User: The target is a bacterial carboxymuconolactone decarboxylase family protein.

Target sequence: MQMQNTPNPQSSAGQQAFGDIAPKLAQLSDAVLFDDVWQRPELGARERSLITVAALVALNRLEQLPFHLQLAQRNGVSREQLAELITHLAFYAGWPAAASAVARLREMEE

Starting minibinder sequence: SKRLLREIRKAGEPIMADFMNEVAKKDGKLTPERVEEQIELAKEFMEEISEYYISSGDPNAVENLIIHFANMTGMTVDEFVAALEARGVDLNQ

The predicted pose of the binder on its target:
Amino acid sequence: MQMQNTPNPQSSAGQQAFGDIAPKLAQLSDAVLFDDVWQRPELGARERSLITVAALVALNRLEQLPFHLQLAQRNGVSREQLAELITHLAFYAGWPAAASAVARLREMEE
Amino acid sequence: SKRLLREIRKAGEPIMADFMNEVAKKDGKLTPERVEEQIELAKEFMEEISEYYISSGDPNAVENLIIHFANMTGMTVDEFVAALEARGVDLNQ
């Protein structure tokens, strides 16, 4: 595995997303999802990011998508590979969902 | 039936366009110009897929084309079939 994953801003992702209004949800998200599930060795962080982005695109979860596109880059998925993932999904998850995802990828900084 | 496969493609194109336009209405980041570009690309691919099945001799070509187009629109097979029938395609012949 490449050692390009940053030290983890995702360990505070729950606090950043929910901490102001739902501190228990934030604590559980950080402790269980990001500090436990995401750290398990059976899948690497890159693979988990690919799976997460694919699910958000397919389910049209556009509010969560920019965070996970950015996290995928930190976990070693290039912008070009994200575009290819979206292209692939146009044929399985639907072209309209893929178009919305491309719009978010276009807005993402390198 | 080659005729039925062509009817499915011809009806499938505006079904795709309608769904692309519905997504664009909900998504403030898709301009009409970008939506039209994506619709035209989808139509080109739908034509290529339909011509593949027309030439293939596949006894399941109609069913397989419907599945491919349903996946491309993001609809269930039942929803896509209903949309085809609403546009006058007779799938029971």

Reply: All structures and binding effects discussed here are computed predictions, with no experiment to confirm them.

User: What does the first step, N71H in the binder, do?

Reply: N71H is predicted to diminish binding. It replaces a small amide in the binder's third helix with a bulkier imidazole ring. Neither version can be placed reliably on the target, so contacts cannot explain the difference. The starting design remains the current lead.

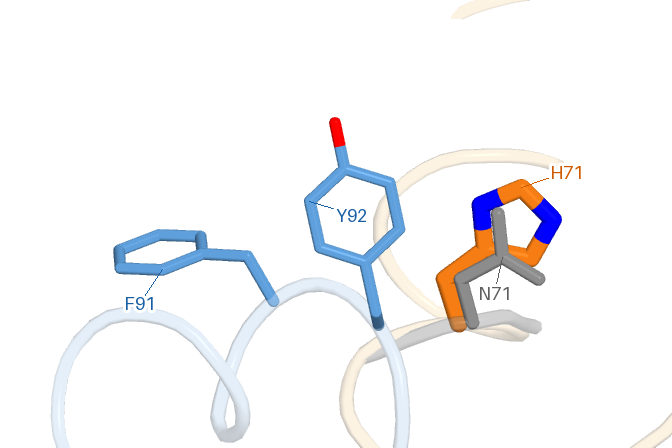
N71H near target F91 and Y92, with the old side chain in gray, the new one in orange and target residues in blue. Throughout, dashed lines are the polar contacts of just the one model drawn; the text goes by what most predictions agree on, which may be fewer bonds.

User: What about D27K?

Reply: The D27K variant is expected to be a weaker binder than the starting design. A binder loop residue switches from negative to positive, but how the proteins meet is uncertain before and after, so the cause stays open. D27 is retained.

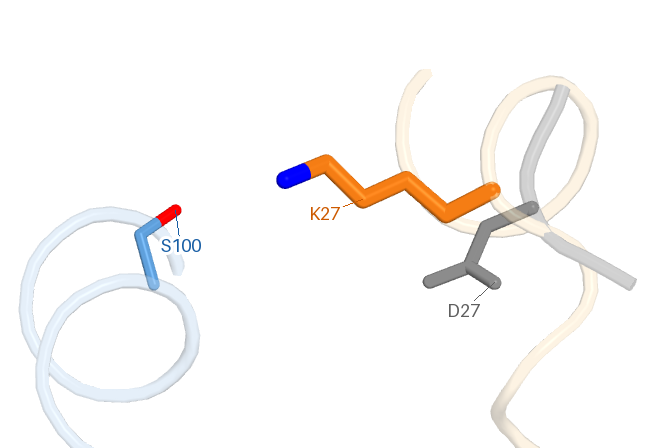
D27K near target S100, with the old binder laid onto the new pose.

User: How does V23Q fare?

Reply: V23Q is predicted to boost binding greatly. With valine at this position in the first helix, the binder has no well-defined placement. With glutamine it has one, in which Q23 hydrogen bonds to target N60 and S100 and rests against target P96. Glutamine reaches farther than valine and ends in an amide that can both donate and accept hydrogen bonds, which probably suits this polar spot. The variant becomes the current lead.

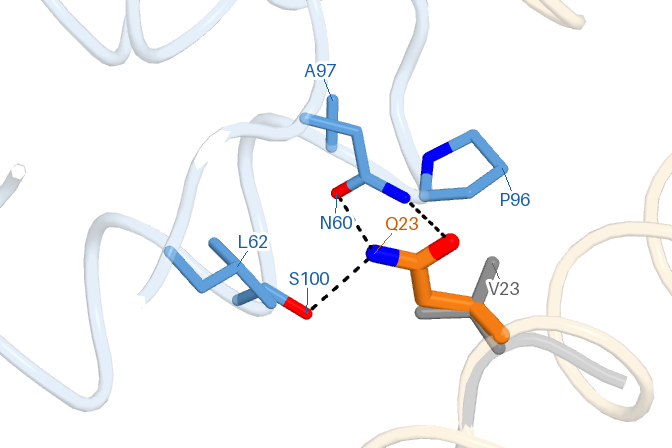
V23Q with target N60, L62, P96, A97 and S100.

User: With Q23 in place, what happens with G74Y?

Reply: G74Y is expected to make a much weaker binder. In the current lead, G74 sits in a loop and only grazes target A93 and G94; with tyrosine, the modeled arrangement becomes unreliable. There may be no room for a large ring, or the loop may need a backbone shape that glycine adopts most easily. G74 stays.

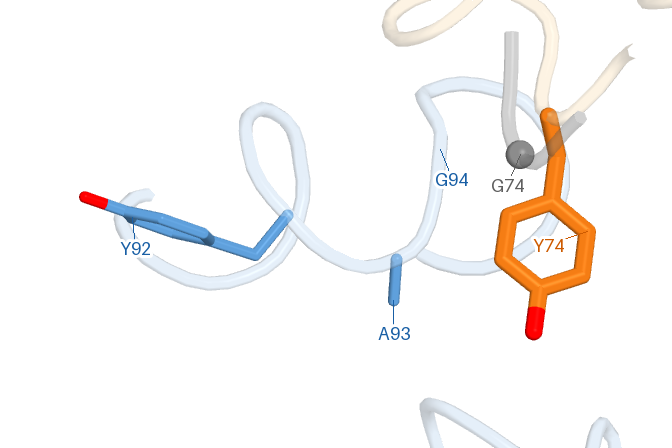
G74Y beside target Y92, A93 and G94.

User: And M72Q?

Reply: M72Q is predicted to diminish binding sharply. M72, in the binder's third helix, nestles against target F91 and W95, and its backbone hydrogen bonds to the backbone of W95. The glutamine variant has no dependable fit. The side chains are similar in length, so the likely problem is polarity: an amide is costly to bury against aromatic rings that suit methionine well. The mutation is dropped.

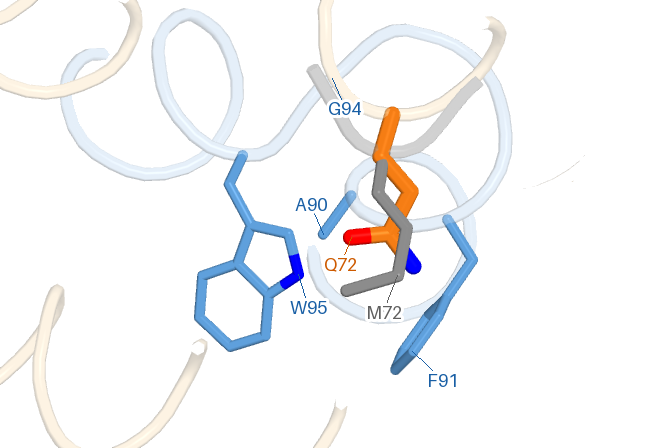
M72Q laid onto the earlier design's pose, with target A90, F91, G94 and W95.

User: What does G12S do?

Reply: G12S leaves predicted binding about the same. This position in the first helix makes no lasting contact with the target as either glycine or serine, so the added hydroxyl has no evident partner across the interface. The current lead keeps G12.

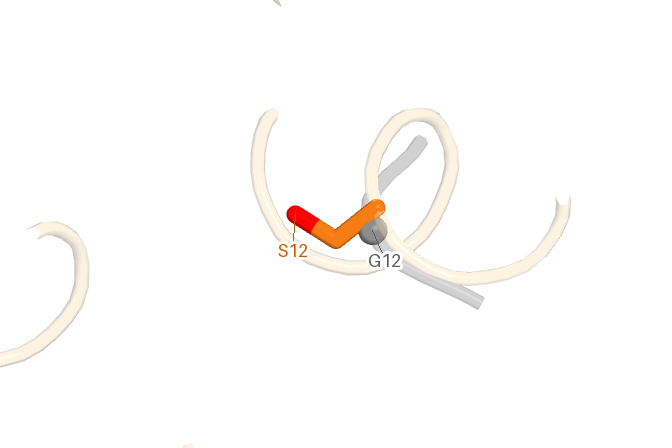
G12S, with no target residue close enough to be drawn.

User: What is the effect of K29E?

Reply: A much weaker binder is expected from K29E. The binder's loop residue K29 lies against target R104 and E107 and forms a salt bridge with E107. After the charge reversal, the binder's placement is in doubt. Glutamate both removes that pairing and would bring a negative charge close to E107, so repulsion is a plausible cause. K29 is kept.

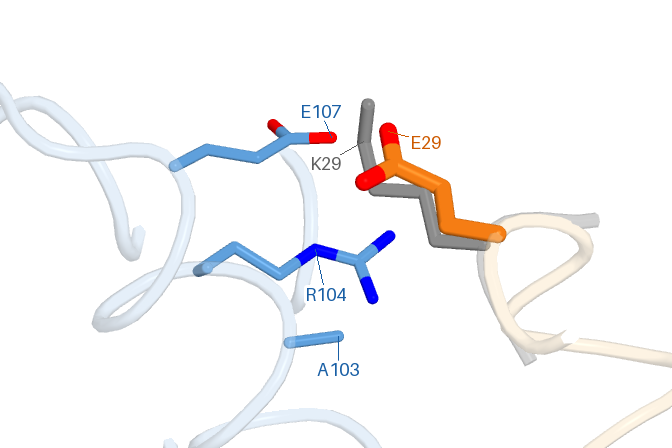
K29E laid onto the earlier design's pose, with target A103, R104 and E107.

User: How does Q23K compare with the current lead?

Reply: Q23K is predicted to diminish binding severely. Glutamine's hydrogen bonds to target N60 and S100 and its contact with P96 give way to a complex with no trustworthy geometry. Lysine is also long and polar, but it is charged and its side chain cannot accept hydrogen bonds. Together with the valine result, this suggests that the site favors a neutral amide and that reach alone is insufficient. Q23 stays.

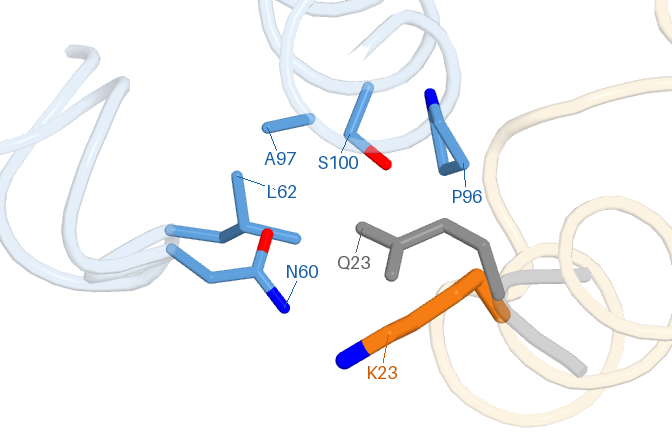
Q23K with target N60, L62, P96, A97 and S100.

User: What about K26L?

Reply: With K26L, binding is expected to be essentially unchanged. Lysine and leucine alike only brush target N60 from the first helix, which may be why the charge matters little here. Binder K29 gains a contact with target A103, without evident benefit. The mutation is not carried forward.

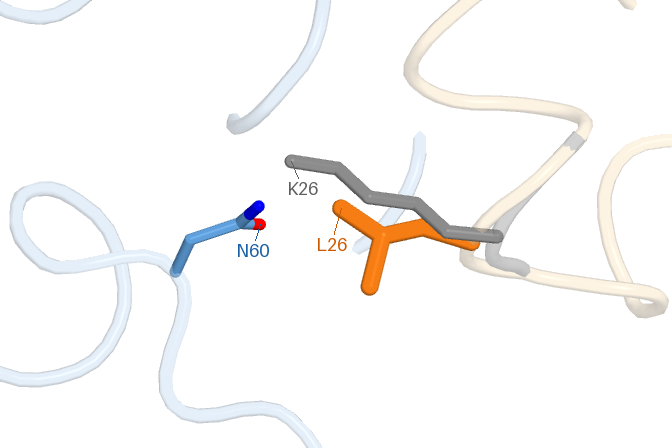
K26L beside target N60.

User: The next step is L41F. How does it turn out?

Reply: The L41F variant is expected to be a far weaker binder. L41, in the second helix, sits against target W95, whereas the phenylalanine version finds no convincing position on the target. Both residues are hydrophobic, so shape is the likelier issue: a larger, rigid ring may not fit where leucine does. The current lead retains L41.

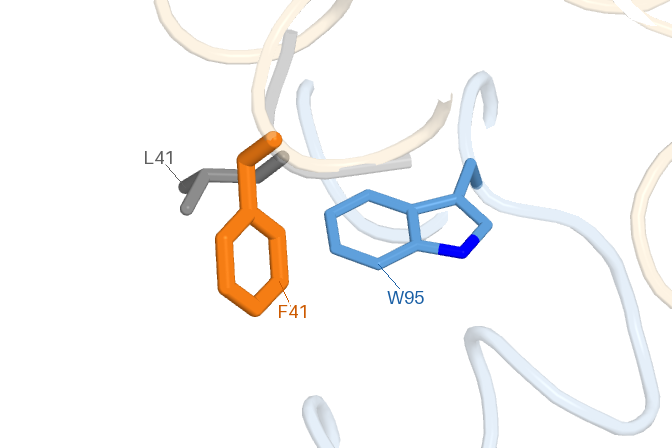
L41F laid onto the earlier design's pose, with target W95.

User: And L30Y?

Reply: L30Y is predicted to diminish binding by a wide margin. From a binder loop, L30 leans on target A99 and S100; with tyrosine, it is unclear how the chains meet. Those small target residues allow a close approach to their helix, and a long phenol side chain could crowd that surface or bury an unpaired hydroxyl. L30 stays.

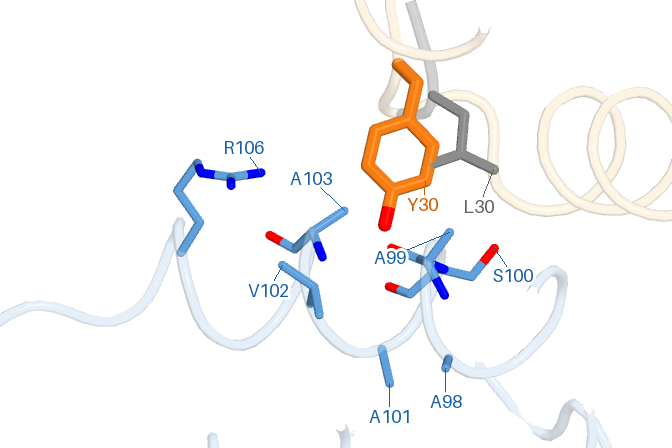
L30Y laid onto the earlier design's pose, with target residues including A99, S100, V102 and A103.

User: What happens with F45Y?

Reply: F45Y makes little difference to predicted binding. Either ring, projecting from the second helix, lies against target F91 and W95. The aromatic contact is preserved, and the extra hydroxyl seems to be tolerated without adding anything. The current lead keeps F45.

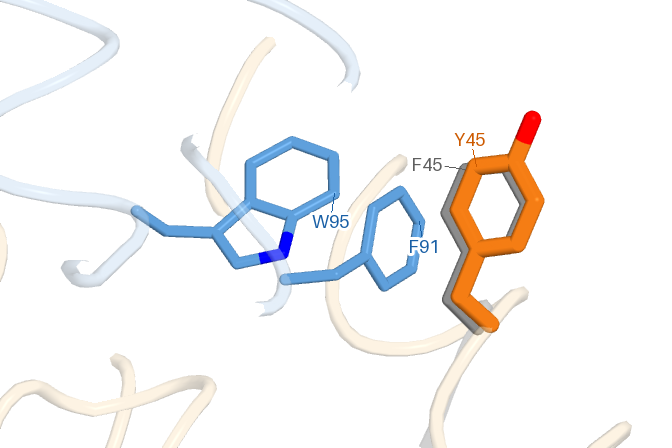
F45Y with target F91 and W95.

User: How about K29R?

Reply: The K29R variant is expected to bind about as well as the current lead. Arginine keeps lysine's contacts with target R104 and E107, including the salt bridge to E107, and also reaches A103. However, its positive charge comes close to that of R104. These effects may cancel, or each may simply be small. The mutation is not adopted.

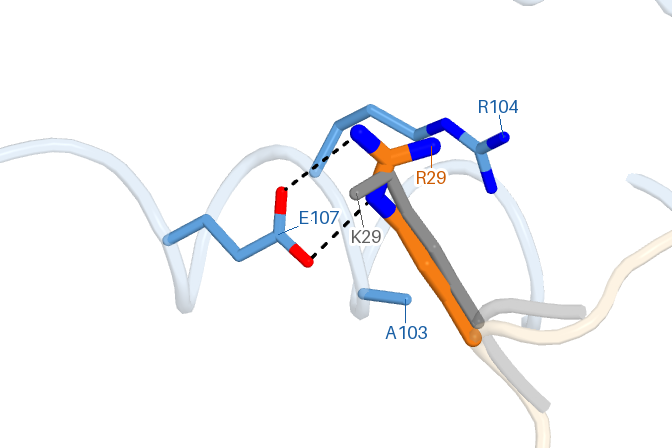
K29R with target A103, R104 and E107.

User: What does F19V do?

Reply: F19V is predicted to boost binding. Despite its size, F19 in the first helix only skims target P96, while the smaller valine settles against it. A compact, branched side chain probably matches the proline ring better at this distance. V19 joins Q23 in the current lead.

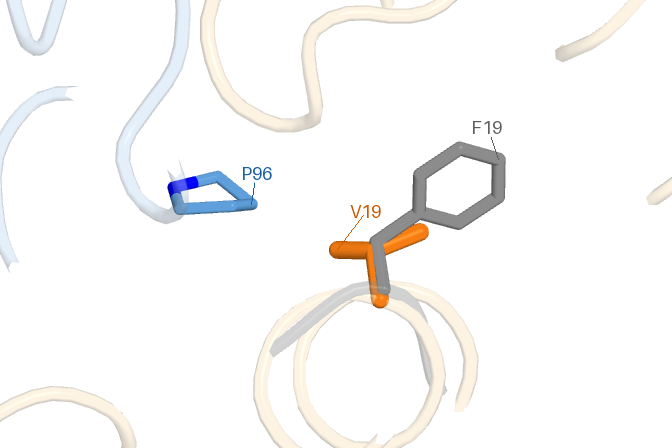
F19V beside target P96.

User: On that background, what is the effect of K29A?

Reply: Predicted binding holds roughly steady with K29A. Alanine gives up the salt bridge to target E107 and makes only glancing contact with A103, R104 and E107. Since lysine, arginine and alanine all fare similarly, the bridge appears dispensable, and the earlier result with glutamate more likely reflects the added negative charge. The current lead still carries K29.

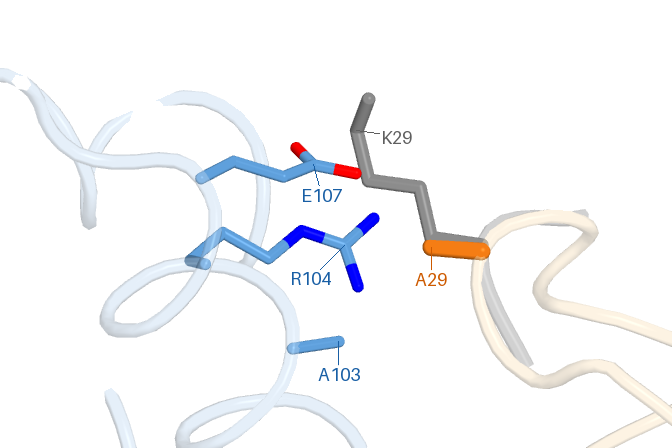
K29A with target A103, R104 and E107.

User: And E48K?

Reply: E48K is expected to yield neither a stronger nor a weaker binder. Neither residue at this site in the second helix engages the target consistently, so the charge reversal probably has little to act on across the interface. E48 remains.

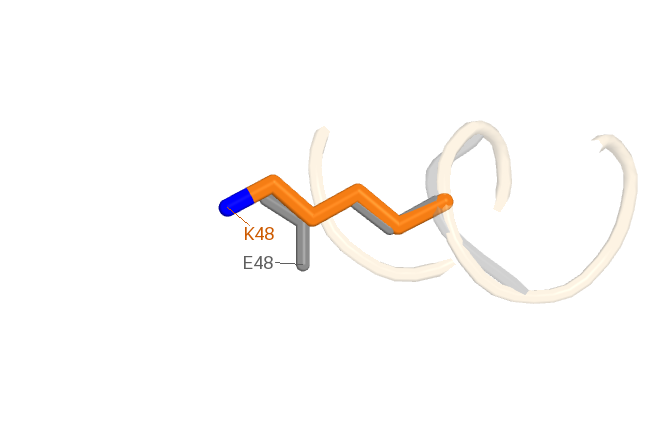
E48K, with no target residue near enough to be drawn.

User: How does R34F fare?

Reply: The R34F variant is expected to be a stronger binder. R34, in the second helix, lies against target R106, bringing positive charges together. Phenylalanine instead contacts target A99 and V102. Relief of repulsion and better hydrophobic packing could both contribute, and this step does not separate them. F34 is carried into the current lead.

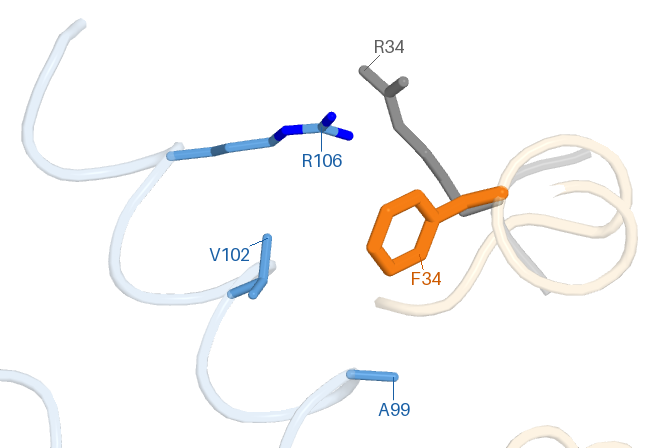
R34F with target A99, V102 and R106.

User: Which design comes out best overall?

Reply: The highest-ranked variant combines V23Q, F19V and R34F, and is expected to be a much stronger binder than the starting design.

Final sequence: SKRLLREIRKAGEPIMADVMNEQAKKDGKLTPEFVEEQIELAKEFMEEISEYYISSGDPNAVENLIIHFANMTGMTVDEFVAALEARGVDLNQ

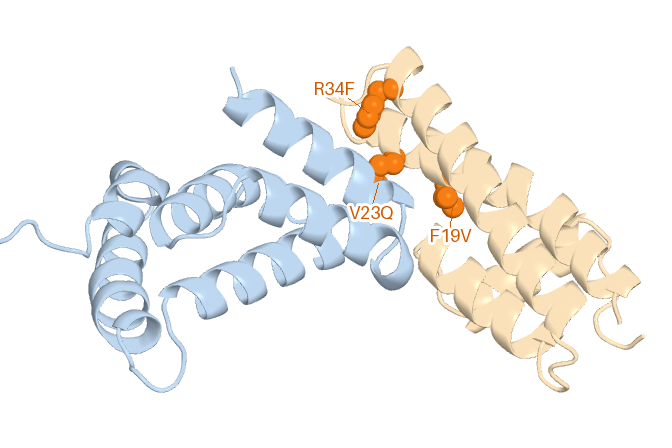
The whole final complex, with the target in pale blue, the binder in pale orange and the side chains that differ from the start as orange spheres.

User: What does this target want from a binder?

Reply: The predictions favor a closely fitted hydrophobic surface around target F91, W95 and P96. Binder M16, M20, L41, A42, F45 and M72 gather around W95, with F45 and M72 also meeting F91, while V19 and M20 cover P96. Farther along the target helix, binder L30 meets A99, and F34 meets A99 and V102. Valine is preferred to phenylalanine at binder position 19, phenylalanine to arginine at 34, and either phenylalanine or tyrosine serves at 45.

Among polar contacts, the best supported is a neutral amide at binder position 23, hydrogen bonding to target N60 and S100. Binder D27 also hydrogen bonds to S100 and forms a salt bridge with R104, consistent with the preference for aspartate over lysine there. Binder Q38 hydrogen bonds to target W95, and the backbones of binder N71 and M72 pair with those of target G94 and W95, respectively. The roles of M16, M20, Q38 and A42 rest on modeled contacts alone.

The predictions argue against extra bulk at binder positions 30, 41 and 74, histidine at 71, a polar side chain at 72, and valine or lysine at 23. They also favor keeping like charges apart: position 29 accepts a positive or small neutral residue but not glutamate near target E107, and position 34 does better with a hydrophobic ring than with a positive charge beside target R106.